# Mutating a minibinder against a RidA family protein

The target is a RidA family protein from the Bacteroidota/Chlorobiota group.

Target sequence: MSKRINITTGSPWEDKVGYSRAVQVGNIIEVSGTTATDKEGNIVGVNDLYLQTKTIIETVKNVLEDMGSSLKHVVRTRIYTTDISRWEEIGKAHGEFFSTIKPATAMVEISRLVNPDMLVEIEFTAITE

Starting binder sequence: GTEGYTEEDLRYLRRLRRLVRKRGGEASVDGDRIYIDYPEENTVDIVRREHLRRYVETLWRAQ

Backbone model:
């Protein structure tokens, strides 16, 4: 039975809601939905979908590297945005990181995220080996 | 090792070890990563040194 590895940052939300930054079992890594927030809880890139998307991917890149992985292992991204009409801004940022990796990807519109200044949230699956 | 950990970090590490042992866990350190092994649950939690204080405070409040 593969050991379960939970990555935690000690965020109050992790404890209150019951979730991890990322979970690994065997060669599968699931990274929780990530928004563009800094360590103080402030939104990075208010009204800027490109910067929010870039910030999210940079955050997840660091999480994966801390786990001995990298963005090259990402096989799936799921993109939730509050304004699908601006998909090209999101696509530009995503493409800057994934143009050669080319994960399976979905992008859909949702009504809202937990903070109205959050315009996008992305979840990632990586497979190592 | 704890090479590079401040006095405050070491104080929080001692608190962490006490808290996780109550759940049957054991904490170990490798550089900037702290591994918390819960063998009866077949689970390892990993927390970075920079998040240590917040993580310990979250565990403390959950008591």
């Amino acid at each position: 039975m593969s050991k379960r590895i939970n990555i935690t940052t000690g965020s109050p939300w992790e404890d209150k809601v019951g979730y991890s930054r990322a979970v690994q079992v065997g060669n599968i890594i699931e990274v929780s939905g990530t928004t563009a927030t800094d360590k103080e809880g402030n939104i990075v890139g208010v009204n800027d979908l490109y910067l929010q998307t870039k910030t999210i991917i940079e955050t997840v890149k660091n999480v994966l590297e801390d786990m001995g992985s990298s963005l090259k292992h990402v096989v799936r991204t799921r993109i939730y945005t509050t304004d699908i009409s601006r998909w090209e801004e999101i696509g530009k940022a995503h493409g800057e990181f994934f143009s050669t990796i080319k994960p399976a990807t979905a992008m859909v519109e949702i009504s809202r995220l937990v903070n109205p200044d959050m315009l996008v949230e992305i979840e990632f699956t990586a497979i190592t080996e | 090792g704890t090479e590079g950990y401040t006095e405050e970090d070491l104080r929080y590490l001692r608190r962490l070890r006490r808290l996780v042992r109550k759940r049957g866990g054991e904490a170990s350190v490798d550089g900037d990563r702290i591994y918390i092994d819960y063998p009866e649950e077949n689970t390892v939690d990993i927390v970075r040194r920079e998040h240590l204080r917040r993580y310990v405070e979250t565990l403390w409040r959950a008591q």

All structures and binding outcomes here come from computed predictions of the interface, not from measurements.

## Arg33→Glu

Problem: Arg33, on the binder's second strand, rests against target Asp66, forming a salt bridge with it and a hydrogen bond to its backbone. What does glutamate do here?

Solution: Predicted affinity falls, and the starting design remains the current lead. The candidate cannot be placed reliably on the target, plausibly because two neighbouring carboxylates would repel.

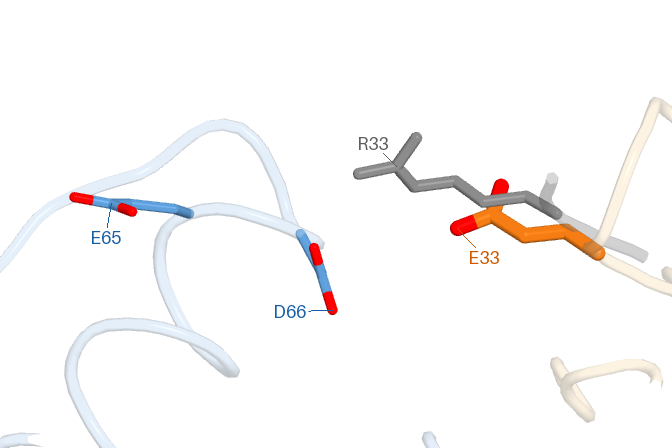
Binder Arg33→Glu, with the old side chain in gray, the new one in orange, and target Glu65 and Asp66 in blue. The close-ups each come from a single predicted structure, whose polar contacts are dashed; the text goes by what most predictions agree on, which may be fewer bonds.

## Arg33→Gln

Problem: Glutamine can donate hydrogen bonds but has no charge. How does it compare with binder Arg33 opposite target Asp66?

Solution: The candidate ranks about the same and is not kept. Gln33 retains the hydrogen bond to the target backbone without the salt bridge or packing, so a positive charge here appears dispensable.

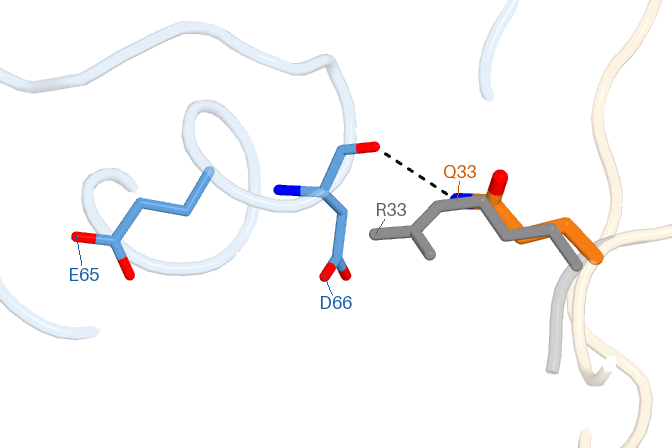
Binder Arg33→Gln beside target Glu65 and Asp66.

## Arg48→Tyr

Problem: Arg48, on the binder's third strand, also lies against target Asp66 in a salt bridge. What follows when it becomes tyrosine?

Solution: Predicted affinity holds roughly level, and Arg48 stays. Tyr48 only grazes target Ile7, Thr8 and Asp66. Binder Arg33 still pairs its charge with that aspartate, which may make a second salt bridge unnecessary.

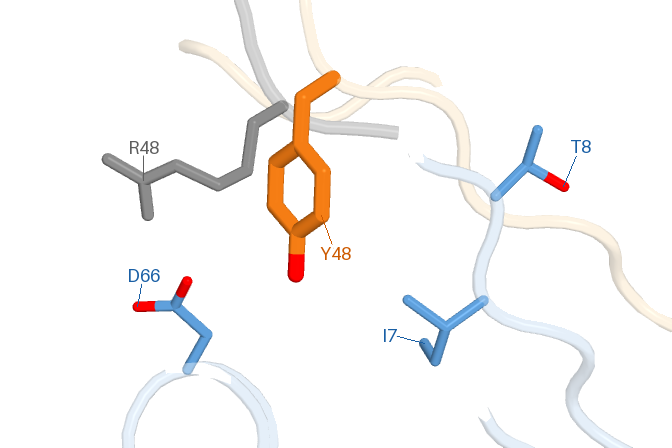
Binder Arg48→Tyr with target Ile7, Thr8 and Asp66.

## Thr58→Trp

Problem: Thr58, on the binder's second helix, hydrogen-bonds to the backbone of target Gly10 and touches target Asp15. How does tryptophan fare in its place?

Solution: The mutation is predicted to weaken binding and is dropped. No dependable bound arrangement emerges, perhaps because the indole is too bulky to fit between the helix and the target.

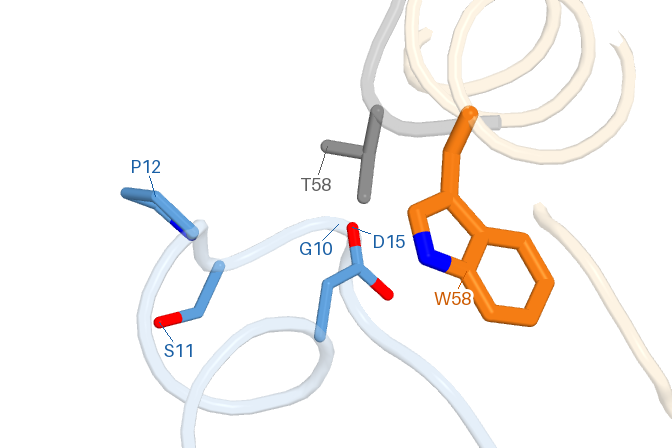
Binder Thr58→Trp with target Gly10, Ser11, Pro12 and Asp15.

## Arg61→Ala

Problem: Further along that helix, binder Arg61 has no consistent contact with the target. What is the effect of trimming it to alanine?

Solution: The ranking is essentially unchanged, and the starting design is still the current lead. Ala61 makes no lasting contact either, as suits a position outside the main interface.

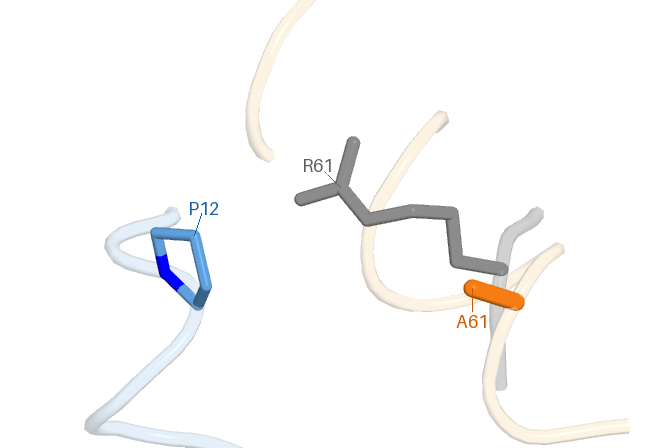
Binder Arg61→Ala with target Pro12.

## His51→Phe

Problem: His51, on the binder's second helix, leans on Thr9 in a target loop. What happens when phenylalanine replaces it?

Solution: Predicted affinity rises sharply, and this candidate becomes the current lead. Phe51 contacts target Thr9 and also Lys39, while binder Arg33 loses its hydrogen bond to the target backbone. The larger, nonpolar ring probably makes a better match for the threonine's methyl group and the lysine's hydrocarbon stem.

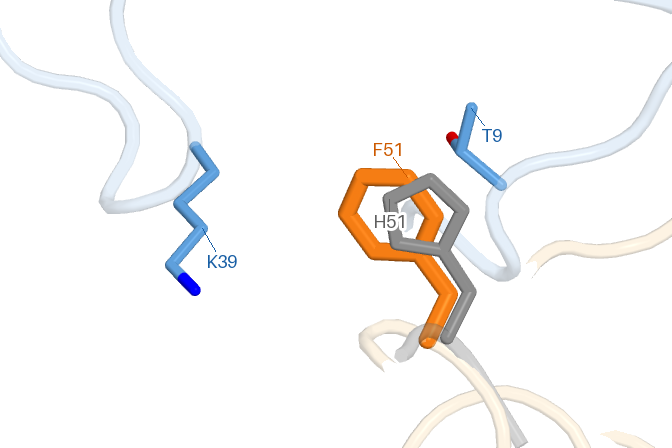
Binder His51→Phe with target Thr9 and Lys39.

## Thr58→Val

Problem: Binder Thr58 meets target Asp15 and hydrogen-bonds to the backbone of target Gly10. How does valine, similarly shaped but with a methyl for the hydroxyl, compare?

Solution: It ranks better, so Val58 joins Phe51 in the current lead. Valine keeps the Asp15 contact and gives up the hydrogen bond, and binder Arg54 stops touching target Ser11. Given the tryptophan result, the site seems to prefer a compact nonpolar group, which sheds water more easily than a hydroxyl.

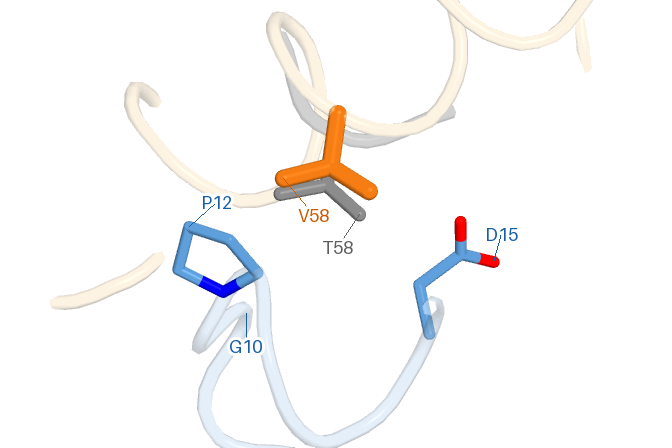
Binder Thr58→Val with target Gly10, Pro12 and Asp15.

## Phe51→Asn

Problem: In the current lead, binder Phe51 sits against target Thr9. What does the smaller, polar asparagine do there?

Solution: Predicted affinity falls, and Phe51 is retained. Asn51 still reaches Thr9, and binder Arg33 and Arg54 gain hydrogen bonds to the backbones of target Asp66 and Gly10, respectively. In this design, those bonds apparently do not make up for the ring's nonpolar surface.

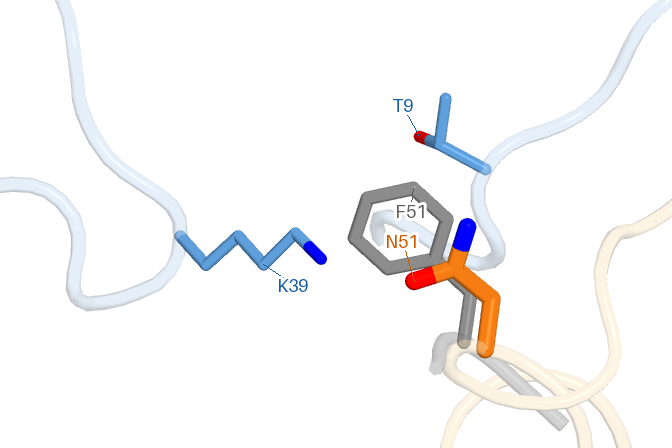
Binder Phe51→Asn with target Thr9 and Lys39.

## Phe51→Thr

Problem: Threonine is short and branches next to the backbone. How does the design respond when it replaces binder Phe51 against target Thr9?

Solution: The candidate ranks far worse and is discarded. Its placement on the target is uncertain. Threonine may be too short to reach across the interface, and it is also a modest helix former.

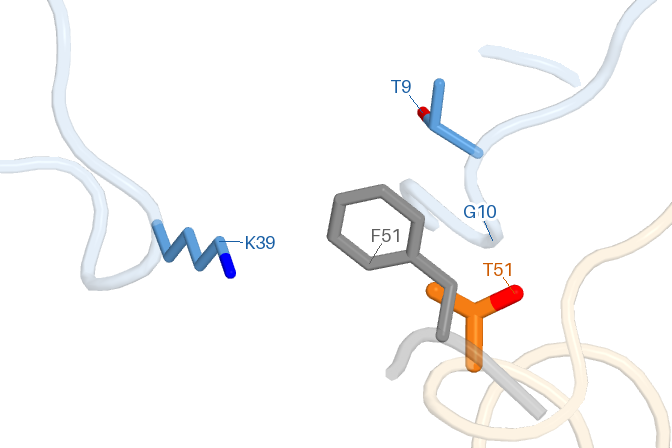
Binder Phe51→Thr with target Thr9, Gly10 and Lys39.

## Arg33→Pro

Problem: Binder Arg33 still touches target Asp66 and forms a salt bridge with it. What does proline do at this strand position?

Solution: It is predicted to weaken binding greatly, so Arg33 stays. The modelled complex is too uncertain to read contacts from. Since glutamine is tolerated in the starting design, the likelier cause is the backbone rather than the lost charge: proline lacks an amide hydrogen and can distort a strand.

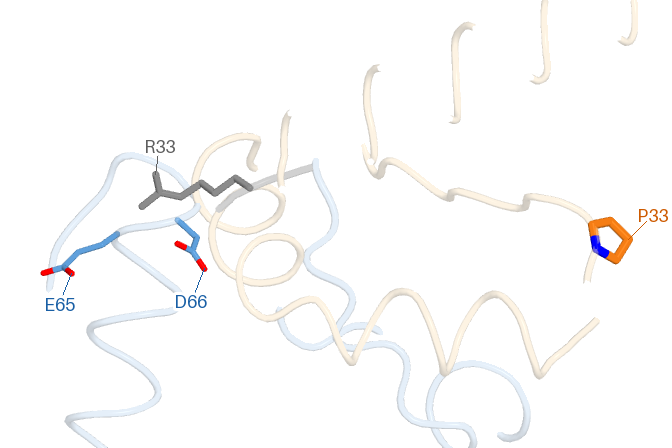
Binder Arg33→Pro, overlaid on the earlier design's pose, with target Glu65 and Asp66.

## Ile46→Leu

Problem: Ile46, on the binder's third strand, nestles against target Ile5 and Ile7 while its backbone pairs with those of target Asn6 and Thr8. How does its isomer leucine rank?

Solution: Leucine ranks worse and is not adopted. It preserves the backbone bonds and the Ile7 contact but loses Ile5. Isoleucine's branch near the backbone probably fits this hydrophobic patch better, and it also favors strand geometry.

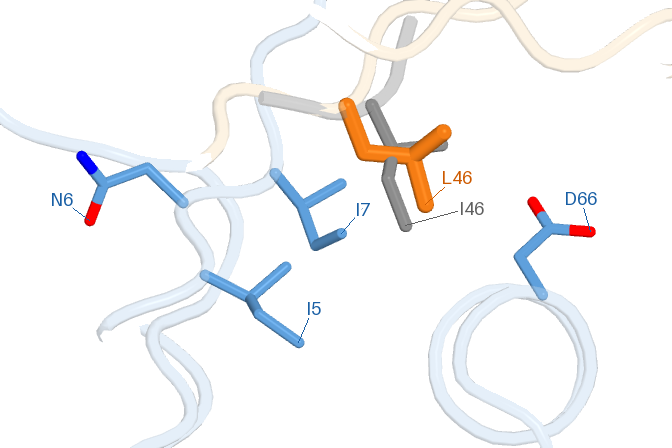
Binder Ile46→Leu with target Ile5, Asn6, Ile7 and Asp66.

## Phe51→Ser

Problem: The ring of binder Phe51, which contacts target Thr9, is exchanged for serine's small hydroxyl-bearing side chain. What is the result?

Solution: Predicted affinity falls steeply, leaving the current lead in place. As with threonine, there is no trustworthy bound model, which supports the idea that this position needs a longer reach.

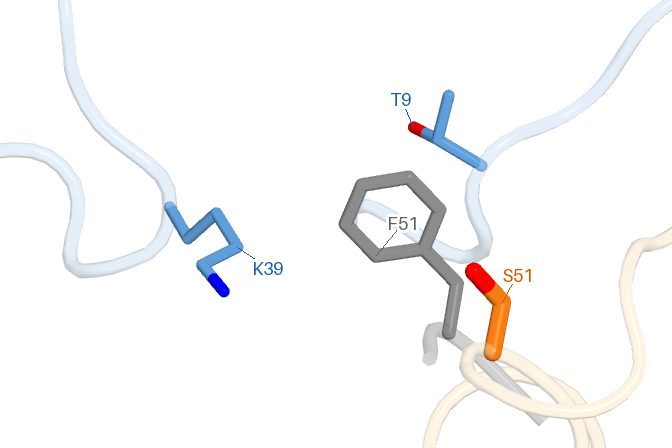
Binder Phe51→Ser with target Thr9 and Lys39.

## Asp45→Trp

Problem: Asp45, on the binder's third strand, hydrogen-bonds to target Asn6. What happens with tryptophan here?

Solution: The mutation is predicted to strengthen binding, and the current lead now carries Trp45, Phe51 and Val58. The hydrogen bond goes, but Trp45 lies across target Asn6 and Thr8, and binder Arg54 regains its contact with target Ser11. Asn6 and Thr8 project from the same face of the target strand, and covering both with a broad ring likely outweighs one polar bond.

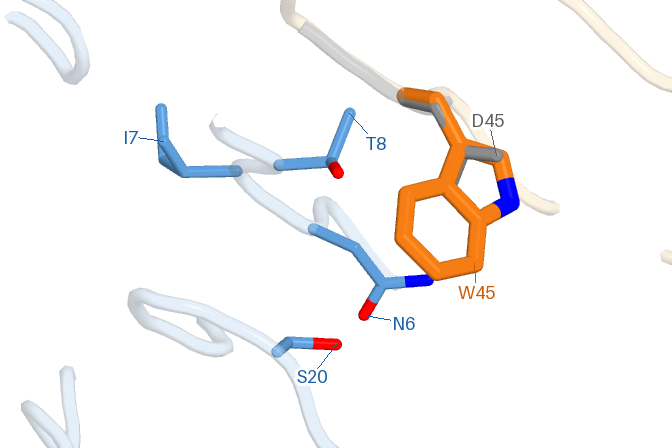
Binder Asp45→Trp with target Asn6, Ile7, Thr8 and Ser20.

## Val44→Met

Problem: On the same binder strand, Val44 touches target Lys3 and shares backbone hydrogen bonds with target Arg4 and Asn6. What does the longer, flexible methionine change?

Solution: Predicted affinity hardly moves, and Val44 stays. Met44 loses the Lys3 contact but keeps the strand pairing, suggesting that the backbone matters most here.

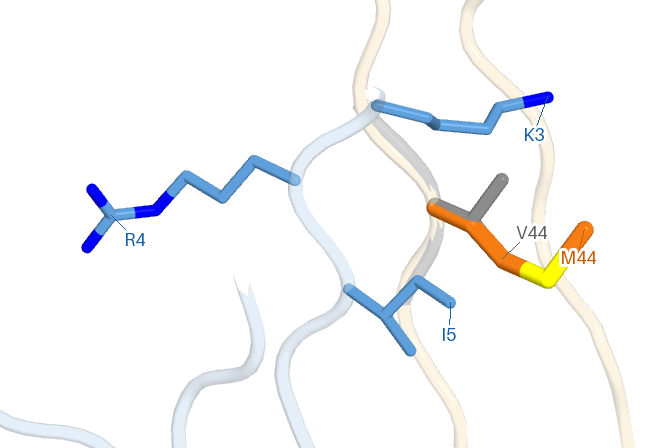
Binder Val44→Met with target Lys3, Arg4 and Ile5.

## Val44→Thr

Problem: Threonine keeps the branched shape of binder Val44 and puts a hydroxyl near its packing partner, target Lys3. How does this candidate rank?

Solution: It comes out about even and is not carried forward. Thr44 hydrogen-bonds to Lys3 and maintains the backbone pairing. Nearby, binder Thr43 gains contact with target Arg4, while binder Asn42 loses a hydrogen bond to the backbone of target Ser2. These small exchanges may cancel.

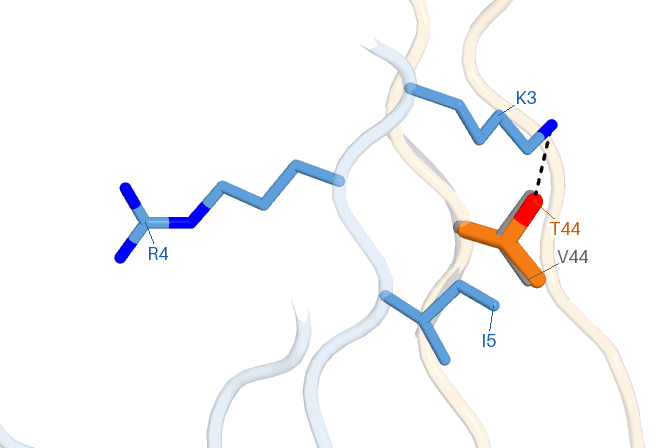
Binder Val44→Thr with target Lys3, Arg4 and Ile5.

## Ile46→Phe

Problem: Binder Ile46 contacts both Ile5 and Ile7 on the target strand. How does the larger hydrophobic side chain of phenylalanine fare?

Solution: The candidate ranks worse, so Ile46 remains. Phe46 keeps the backbone bonds and touches target Ile7 and Asp66, but misses Ile5. Leucine loses the same contact, which suggests that shape counts here beyond hydrophobicity alone.

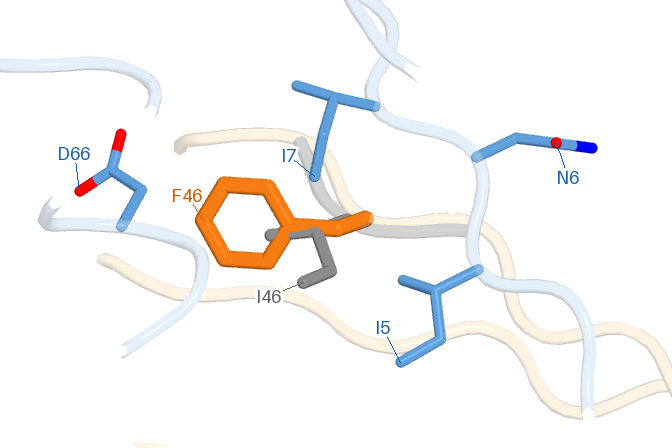
Binder Ile46→Phe with target Ile5, Asn6, Ile7 and Asp66.

## Arg54→Thr

Problem: Arg54, on the binder's second helix, runs along target Thr9, Gly10 and Ser11, hydrogen-bonding to both the side chain and backbone of Thr9. What follows from a threonine here?

Solution: A large fall in predicted affinity rules the mutation out. Thr54 touches only Gly10, and binder Val58 loses a contact with target Pro12 that it makes in the current lead. Arginine's length and hydrogen-bond donors probably anchor the helix to this loop.

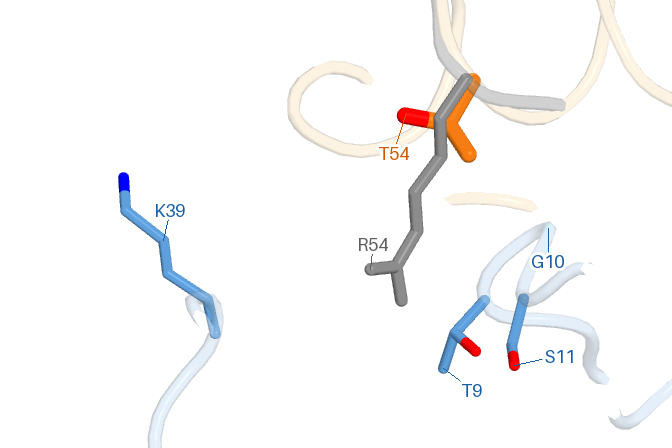
Binder Arg54→Thr with target Thr9, Gly10, Ser11 and Lys39.

## Phe51→Asn alongside Trp45

Problem: Binder Phe51 still rests on target Thr9, but the current lead now includes Trp45. How does asparagine at position 51 fare in this setting?

Solution: This time the ranking is about level, and Phe51 is kept. Asn51 maintains the Thr9 contact, as it does in the earlier candidate, so its contacts do not explain the difference. The added packing from Trp45 may make the binder less dependent on the phenyl ring.

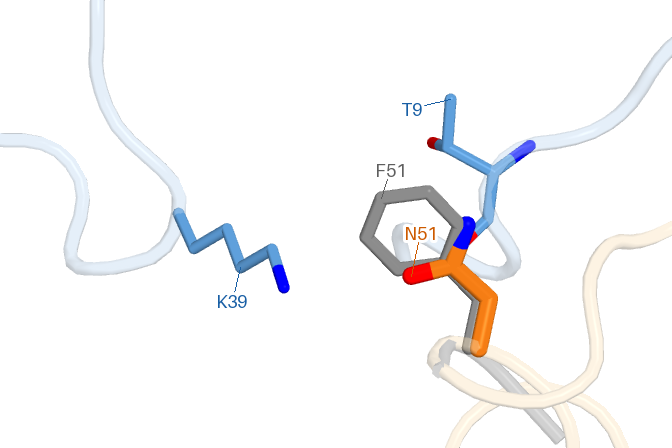
Binder Phe51→Asn beside target Thr9 and Lys39.

## Thr43→Trp

Problem: Thr43, on the binder's third strand, only brushes target Arg4 and Asn6. What does tryptophan do in its place?

Solution: It is predicted to weaken binding and is set aside. Trp43 settles against Arg4, and the backbone of binder Val44 gains a hydrogen bond to target Asn6, but binder Asn42 loses its bond to the backbone of target Ser2. The bulky ring may disturb this end of the strand pairing, though the mixed contacts leave the cause unclear.

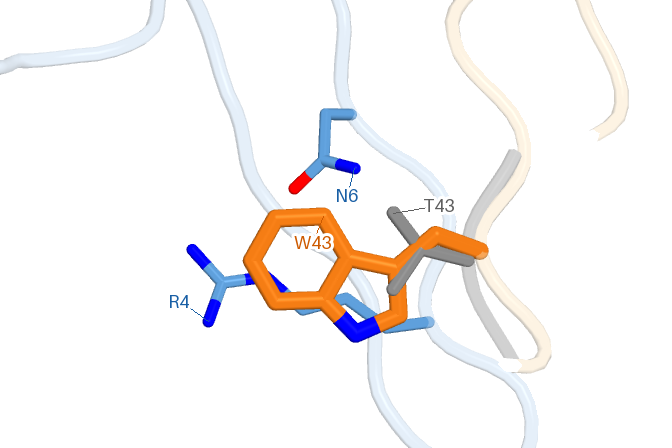
Binder Thr43→Trp with target Arg4 and Asn6.

## Asp45→Trp, His51→Phe and Thr58→Val together

The best design overall carries these three mutations. It ranks far better than the starting binder, and its interface is predicted with confidence.

Final binder sequence: GTEGYTEEDLRYLRRLRRLVRKRGGEASVDGDRIYIDYPEENTVWIVRREFLRRYVEVLWRAQ

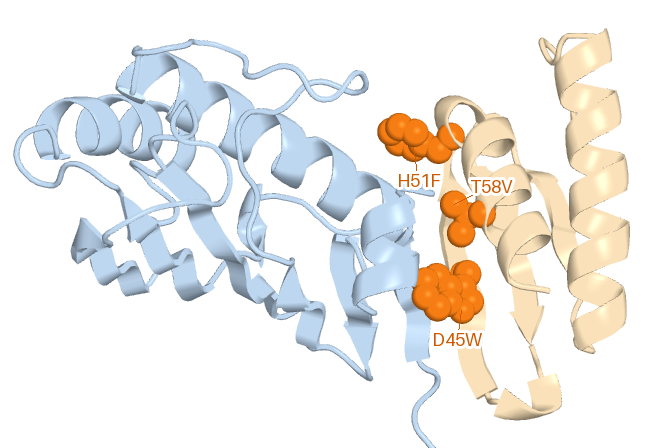
The whole final complex, with the target in pale blue, the binder in pale orange and the side chains that differ from the start as orange spheres.

## What this target wants from a binder

The predictions favor a binder strand that pairs with the backbone of target Arg4, Asn6 and Thr8, here through binder positions 42, 44 and 46. Position 44 accepts valine, methionine or threonine. Position 45 does better with a broad aromatic ring over target Asn6 and Thr8, and position 46 prefers isoleucine, the only residue tried there that meets both target Ile5 and Ile7.

On the binder's second helix, the predictions favor phenylalanine at 51 against target Thr9, although its advantage over asparagine depends on the rest of the design. They also favor a long hydrogen-bond donor, arginine, at 54 along the target loop, and a compact nonpolar valine at 58 against target Pro12 and Asp15. Binder Arg33 and Arg48 both pair with target Asp66, but in the starting design either salt bridge can go with little predicted effect.

The binder changes that the predictions disfavor are glutamate or proline at 33, tryptophan at 43 or 58, leucine or phenylalanine at 46, serine or threonine at 51, and shortening Arg54 to threonine.